# Designing a minibinder for YbeY

The target is endoribonuclease YbeY from Nitrosomonas.

Target sequence: MSTNKQSDTSSQCELKLAIQFATDSIGVPNEQLFRKWVEAALNKPAEVVIRIVDIQEGEALNHQFRGKDAATNVLTFVYSDDAPLFGDIVLCAPIISGEAKQQGKELAAHYAHLTVHGILHLQGYDHISREDAAIMESLETKIITNLNYPDPYAILVTE

Starting binder sequence: MVKIKDGKPVVDLTEVPAKEISEKIKEVLKENGGEGVVFVFVKDGKVYIKSANLEQLELAQLIIRALQAKKVYAQ

Structure prediction before any mutation:
Amino acid sequence: MSTNKQSDTSSQCELKLAIQFATDSIGVPNEQLFRKWVEAALNKPAEVVIRIVDIQEGEALNHQFRGKDAATNVLTFVYSDDAPLFGDIVLCAPIISGEAKQQGKELAAHYAHLTVHGILHLQGYDHISREDAAIMESLETKIITNLNYPDPYAILVTE
Amino acid sequence: MVKIKDGKPVVDLTEVPAKEISEKIKEVLKENGGEGVVFVFVKDGKVYIKSANLEQLELAQLIIRALQAKKVYAQ
């Protein structure tokens, strides 16, 4: 079978990506940005849905699937143990906007970090132990800075 | 198991009872503040979802997948 008839010349993994905009929030990145970020983080064939939601849906999903009463910035549902990877990444737009403002981060940079974070979870990275967290954060920093965003773990407060 | 084929979600009810799917969809939709109607049909071992709008369909499909999640992470 022909291995690759795609226009892309890179060593990119096969990716099936869908973006669902379930929010009226302003400043949500477009589909081309999400694709760029996923492709930068992914090293295995994958099928991924990214869903951007408002606070009520984020709360409902976090409550129904994790038993928590509040929304969180990102929920990652992992359906696979190995490639091809399969998952959903749910991004709560109002929380992400509030965090970016509070932390002095560009909104797109914060979305990029959380998207990459979810993709790394899909690939089996975790941050339960201190050692695992260091590995995951180091990889996030590498990917995000290669995308020309600031290091998401750098403290930029000068005062 | 739920898969995406040709850019469209395909739902396969191999491990989750239809009642559990229906109840979870109902609870999420209720908590999301909507009254929407989502019909779940089982035919020839496959699940079909019919809804009046795309947003309800997309959310219902996510819920069906999430019921089969191996891990769920929050940051």
């Amino acid at each position: 079978m022909s291995t690759n008839k795609q226009s892309d010349t890179s060593s990119q993994c096969e990716l099936k990506l869908a973006i669902q905009f379930a929010t009226d929030s302003i400043g949500v990145p477009n589909e081309q940005l999400f694709r760029k970020w996923v492709e930068a983080a992914l090293n295995k064939p994958a099928e991924v849905v990214i869903r951007i939601v408002d606070i009520q849906e984020g709360e409902a999903l976090n409550h129904q699937f994790r038993g928590k009463d509040a929304a969180t910035n990102v929920l990652t549902f992992v359906y696979s143990d190995d490639a091809p990877l399969f998952g959903d990444i749910v991004l709560c737009a109002p929380i992400i906007s509030g965090e970016a403002k509070q932390q002095g981060k560009e909104l797109a940079a914060h979305y990029a970090h959380l998207t990459v974070h979810g993709i790394l979870h899909l690939q089996g990275y975790d941050h339960i132990s201190r050692e695992d967290a260091a590995i995951m954060e180091s990889l996030e920093t590498k990917i995000i800075t290669n995308l020309n965003y600031p290091d998401p773990y750098a403290i930029l407060v000068t005062e | 198991m739920v898969k995406i084929k040709d850019g469209k979600p395909v739902v396969d009810l191999t491990e989750v009872p239809a009642k559990e799917i229906s109840e979870k969809i109902k609870e999420v939709l209720k908590e999301n503040g909507g009254e929407g109607v989502v019909f779940v049909f089982v035919k020839d071992g496959k699940v079909y979802i019919k809804s009046a709008n795309l947003e309800q369909l997309e959310l219902a499909q996510l819920i069906i997948r999430a019921l089969q999640a191996k891990k769920v992470y929050a940051q």

All structures and binding effects here are computed, not measured, so they may be mistaken.

## The binder's loops and edge strand

Q: What happens with glutamate in place of the binder's Leu54, in a loop?

A: The modelled interface improves, and this mutant becomes the best design so far. Neither side chain touches the target steadily, so the contacts do not explain the gain.

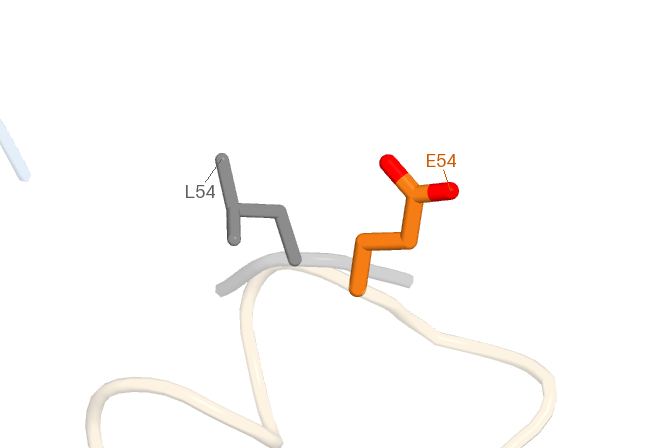
Glutamate (orange) in place of Leu54 (gray), with no target residue (blue in other close-ups) near enough to draw. The close-ups each come from a single predicted structure, whose polar contacts are dashed; the text counts only contacts that most of the models share.

Q: How does glycine fare in place of the binder's loop residue Ala69?

A: It brings a large predicted loss, and alanine stays. Ala69 rests against the target's Phe77 and Tyr79, whereas the mutant cannot be placed reliably on the target. Removing the methyl group and loosening the backbone are both plausible causes.

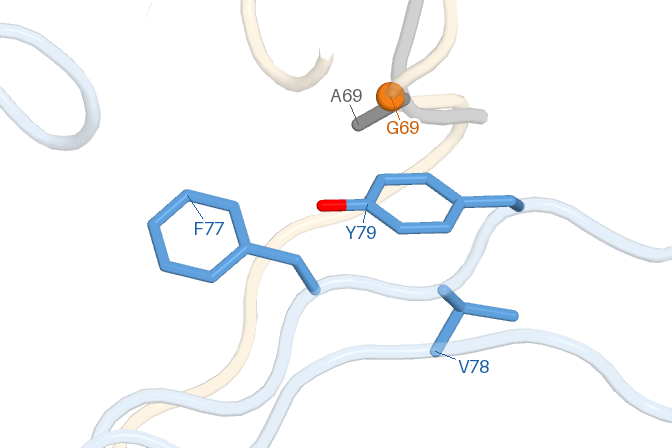
Glycine in place of Ala69, with the target's Phe77, Val78 and Tyr79.

Q: What does glutamate do in place of the binder's loop residue Gln56?

A: Predicted affinity is about the same, and the change is not kept. Neither the amide nor the acid makes a lasting contact with the target.

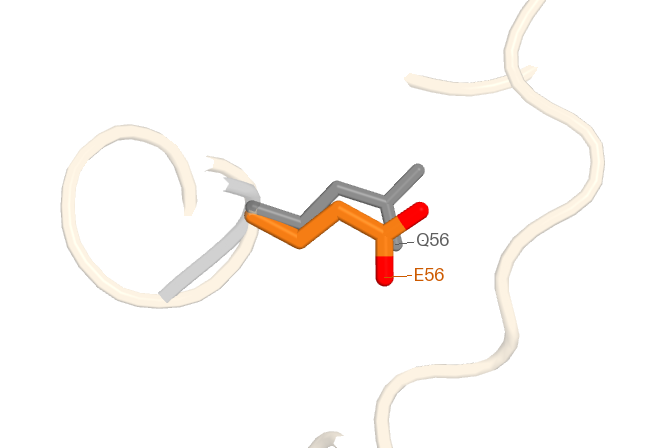
Glutamate in place of Gln56, with no target residue close enough to show.

Q: What about glutamine in place of Tyr73, in the binder's edge strand?

A: The modelled interface holds roughly level, and tyrosine stays. Both residues hydrogen bond through their backbone to that of the target's Thr76. Glutamine gives up tyrosine's packing against the target's Thr76 and Val78, but still touches His121 and adds a hydrogen bond to it. That bond may offset the losses, which include a backbone link between the binder's Gln75 and the target's Val74.

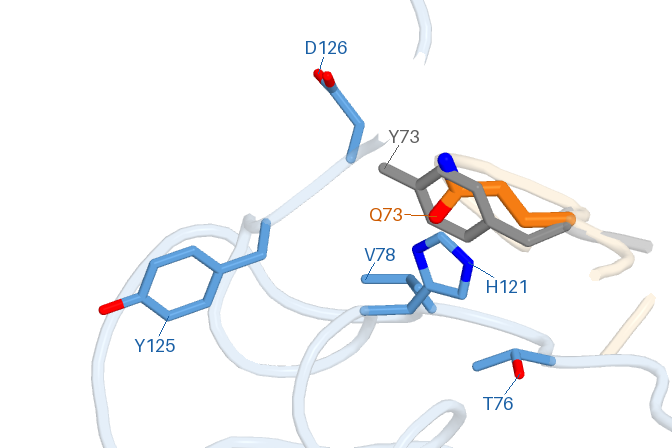
Glutamine in place of Tyr73, with the target's Thr76, Val78, His121, Tyr125 and Asp126.

## The binder's helices and their surroundings

Q: What follows from phenylalanine in place of Leu59, in the binder's second helix?

A: It is predicted to weaken binding, so leucine stays. Leucine lies against the target's Glu57, and the ring reaches Leu61 as well. However, the binder's Leu62 parts from the target's Arg51, and the binder's Ile63 from the target's Phe65. The bulkier residue may shift the helix at its neighbours' expense.

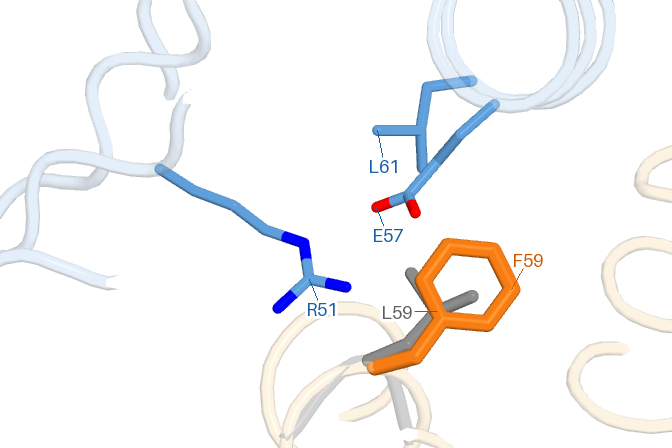
Phenylalanine in place of Leu59, with the target's Arg51, Glu57 and Leu61.

Q: How does serine do in place of Gln68, at the end of that helix?

A: Predicted affinity decreases, and glutamine stays. Both residues only graze the target's Tyr79, and the binder's Ile4 gains contact with the target's Phe86. These contacts leave the loss unexplained.

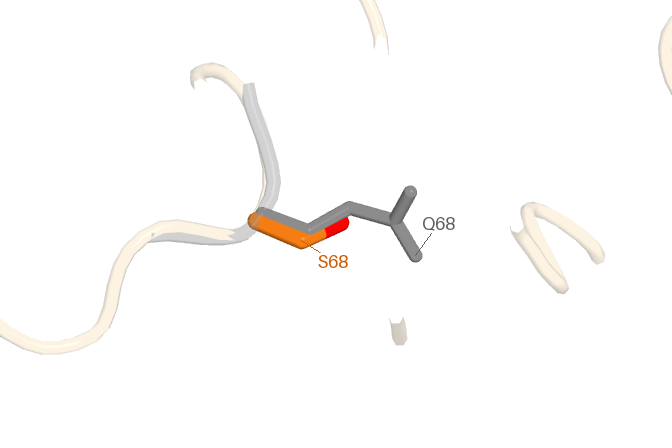
Serine in place of Gln68, with no target residue near enough to draw.

Q: One mutant combines phenylalanine in place of Val10 in the second strand, tyrosine in place of Glu27 in the first helix, methionine in place of Arg65 in the second helix, and lysine in place of the loop's Ala69. What results?

A: The predicted loss is large, and none of the changes is kept. Beforehand, Val10 has no steady target contact and Glu27 only brushes the target's Gln64. Arg65 forms a salt bridge with the target's Asp88, and both it and Ala69 lie against the target's aromatic rings. The mutant has no dependable binding arrangement, and no single change can be blamed.

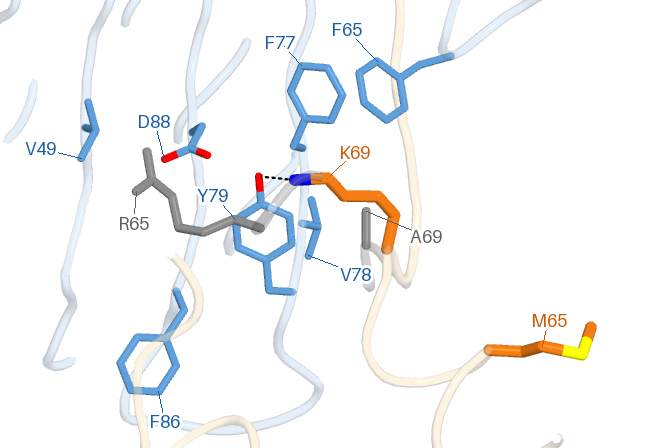
Lysine in place of Ala69 and methionine in place of Arg65, with target residues including Phe77, Tyr79, Phe86 and Asp88.

Q: What does methionine in place of the binder's Arg65 do alone?

A: There is no clear predicted gain or loss, and arginine stays. Methionine loses the salt bridge to the target's Asp88 but still lies along Tyr79 and Phe86. A long side chain covering those rings may therefore matter more than the charge. Alone, this change does not reproduce the previous mutant's loss.

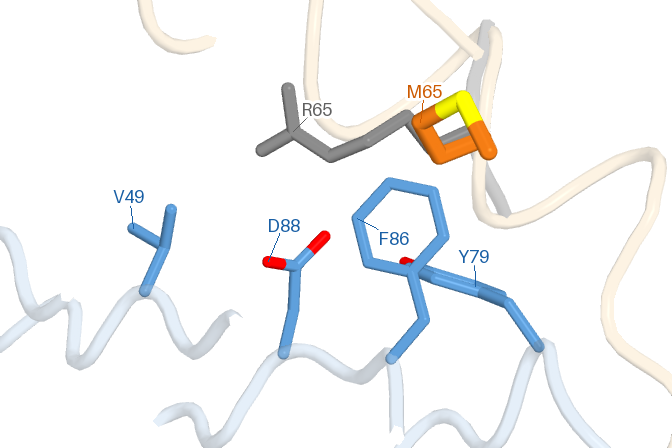
Methionine in place of Arg65, with the target's Val49, Tyr79, Phe86 and Asp88.

Q: What is the effect of tyrosine in place of Glu31, in the binder's first helix?

A: The modelled interface deteriorates, so glutamate stays. Glutamate touches the target's Ala60 and hydrogen bonds to His63 and Gln64, while tyrosine keeps only the Ala60 contact. The binder's Asn32 also loses its hydrogen bond to the backbone of the target's Glu57. The ring seems a poor fit for this polar network.

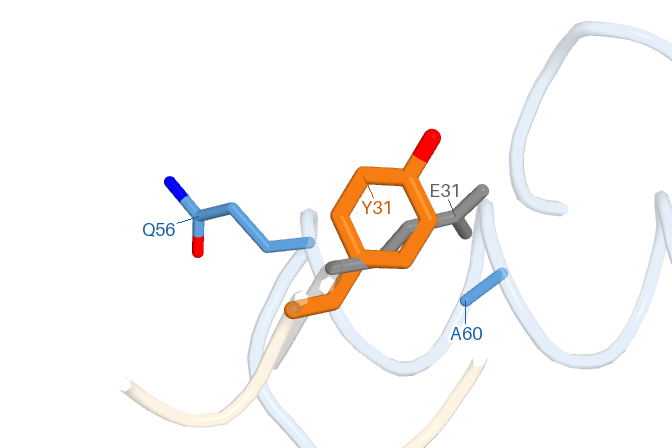
Tyrosine in place of Glu31, with the old binder overlaid on the new pose beside the target's Gln56 and Ala60.

Q: Another mutant has asparagine in place of Lys8 and isoleucine in place of Val38, both in strands, arginine in place of Gly36 in a loop, and tyrosine in place of Ile63 in the second helix. How does it fare?

A: It is predicted to strengthen binding and becomes the best design so far, with all four changes kept. Positions 8, 36 and 38 have no steady target contact before or after. Isoleucine touches only the target's Phe65, while tyrosine also lies against Gln64 and hydrogen bonds to it, as the binder's Lys24 lets go of that residue. A ring with a hydroxyl suits an aromatic beside an amide, making Tyr63 a plausible contributor, though this mutant does not isolate it.

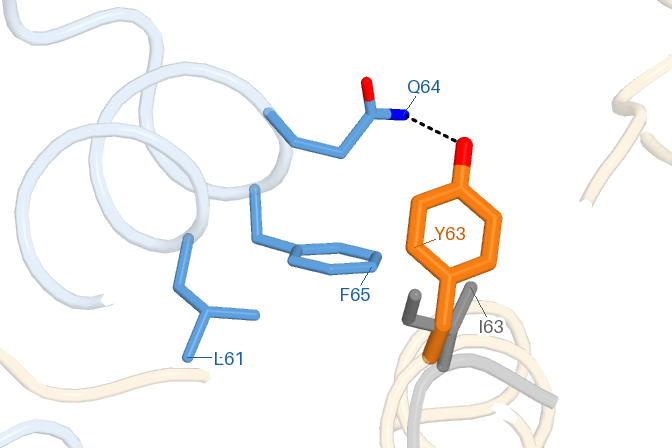
Tyrosine in place of Ile63, with the target's Leu61, Gln64 and Phe65.

## The loops flanking the second helix

Q: On this new background, what comes of glycine in place of the binder's Ala69?

A: Predicted affinity decreases, though less severely than before, and alanine stays. Alanine's packing against the target's Phe77 and Tyr79 gives way to glancing contact with Val78 and Tyr79. This supports the idea that the position needs a side chain to meet the rings.

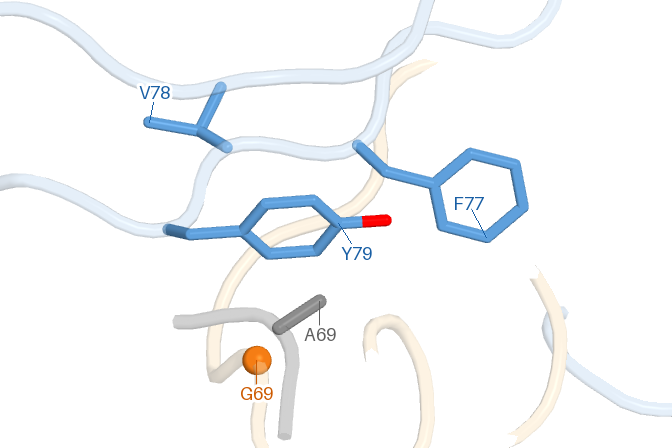
Glycine in place of Ala69, beside the target's Phe77, Val78 and Tyr79.

Q: And lysine in place of the same Ala69?

A: The modelled interface is about as good, and the change is not kept. Lysine preserves contact with the target's Phe77 and Tyr79 and also reaches Phe65, probably through its hydrocarbon stem. There appears to be room for more than a methyl group, with no evident benefit.

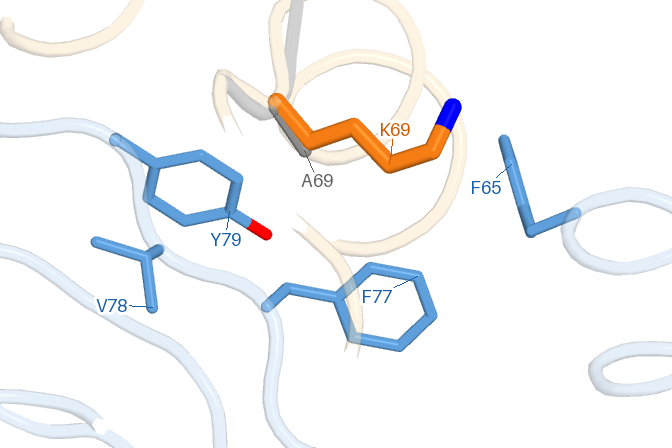
Lysine in place of Ala69, with the target's Phe65, Phe77, Val78 and Tyr79.

Q: What does glutamate in place of the binder's Gln56 do on this background?

A: It gives a predicted gain, and this mutant becomes the best design so far. Again, neither residue touches the target steadily, so the contacts offer no explanation. The same change is neutral in the earlier design, which suggests that its value depends on the rest of the sequence.

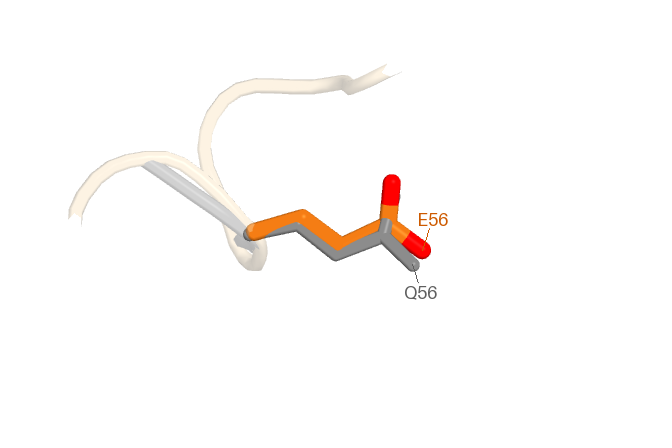
Glutamate in place of Gln56, with no target residue within drawing range.

## Along the second helix

Q: What happens with proline in place of Leu59, phenylalanine in place of Tyr63 and tyrosine in place of Leu67, all in the binder's second helix, plus leucine in place of Ala69 just beyond it?

A: The modelled interface deteriorates sharply, and none of the changes is kept. Position 59 trades the target's Glu57 for Arg51. Phe63 touches the target's Leu61, Gln64 and Phe65 but loses the hydrogen bond to Gln64. Tyr67 adds contact with the target's Gln64, and Leu69 with its Phe65. Meanwhile, the binder's Ala18 leaves the target's Tyr79, and the binder's Leu62 leaves the target's Phe77. Proline's backbone constraints, the missing hydroxyl or crowding could each contribute, but their effects cannot be separated.

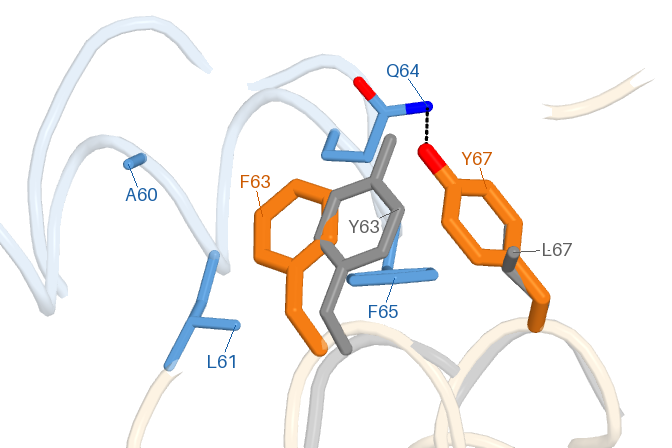
Phenylalanine in place of Tyr63 and tyrosine in place of Leu67, with the target's Ala60, Leu61, Gln64 and Phe65.

Q: How does phenylalanine fare in place of Gln68, at the end of the same helix?

A: Predicted affinity decreases greatly, so glutamine stays. Either residue only skims the target's Tyr79, but the binder's Ala18 and Leu62 again lose the target's Tyr79 and Phe77, respectively. Since serine also gives a predicted loss here, glutamine may support the binder's own shape, although its direct contacts do not show why it matters.

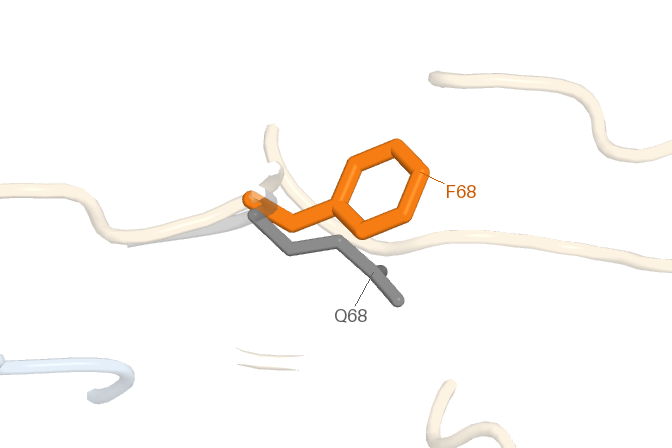
Phenylalanine in place of Gln68, with no target residue close enough to draw.

Q: What about valine in place of the binder's Tyr63?

A: It is predicted to weaken binding greatly, and tyrosine stays. Tyrosine hydrogen bonds to the target's Gln64 and lies against it and Phe65, whereas valine makes no steady target contact. The binder's Leu62 also loses the target's Phe77 and Asp88. Valine is probably too short to span the gap, and its branching near the backbone is generally unfavorable in helices.

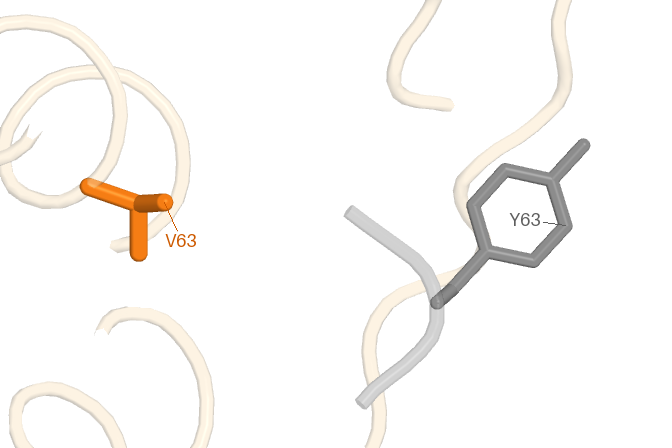
Valine in place of Tyr63, with the old binder overlaid on the new pose and no target residue near enough to show.

## The whole interface

The best design overall carries Asn8, Arg36, Ile38, Glu54, Glu56 and Tyr63. It shows a large predicted gain over the start, and its interface is modelled with confidence.

Final binder sequence: MVKIKDGNPVVDLTEVPAKEISEKIKEVLKENGGERVIFVFVKDGKVYIKSANEEELELAQLYIRALQAKKVYAQ

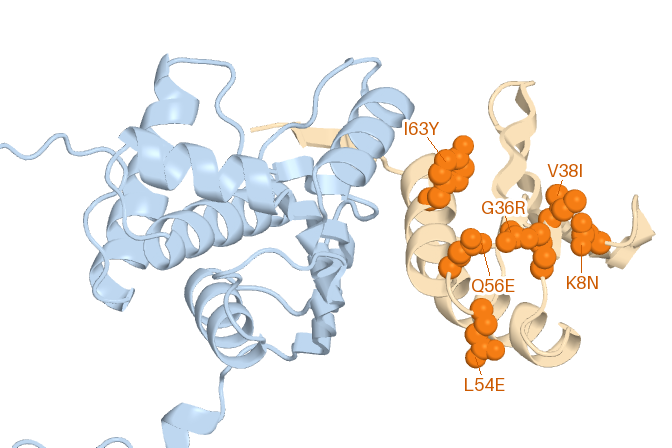
The final complex, with the target pale blue, the binder pale orange and side chains that differ from the start as orange spheres.

The predictions favor a binder that meets YbeY with a strand and a helix. Binder residues 70, 71, 73 and 75 pair through their backbone with the target's Val78, Thr76 and Val74, and position 73 accepts tyrosine or glutamine. The binder's Lys70 and Glu58 form salt bridges with the target's Asp81 and Arg51, respectively, though no mutant tests them.

On the helix, the binder's nonpolar Leu62, Ala66 and Leu67 cover a patch formed by the target's Leu61, Phe65, Phe77 and Val90. The predictions favor tyrosine at binder position 63, where it reaches the target's Phe65 and hydrogen bonds to Gln64. Binder position 65 takes a long side chain, arginine or methionine, while position 69 takes alanine or lysine against the target's Phe77 and Tyr79. Away from direct contact, glutamate is favored at binder positions 54 and 56, the latter only in the later background.

The predictions also favor keeping the binder's Glu31, Leu59 and Gln68. They argue against tyrosine at 31, phenylalanine at 59, valine at 63, serine or phenylalanine at 68, and glycine at 69.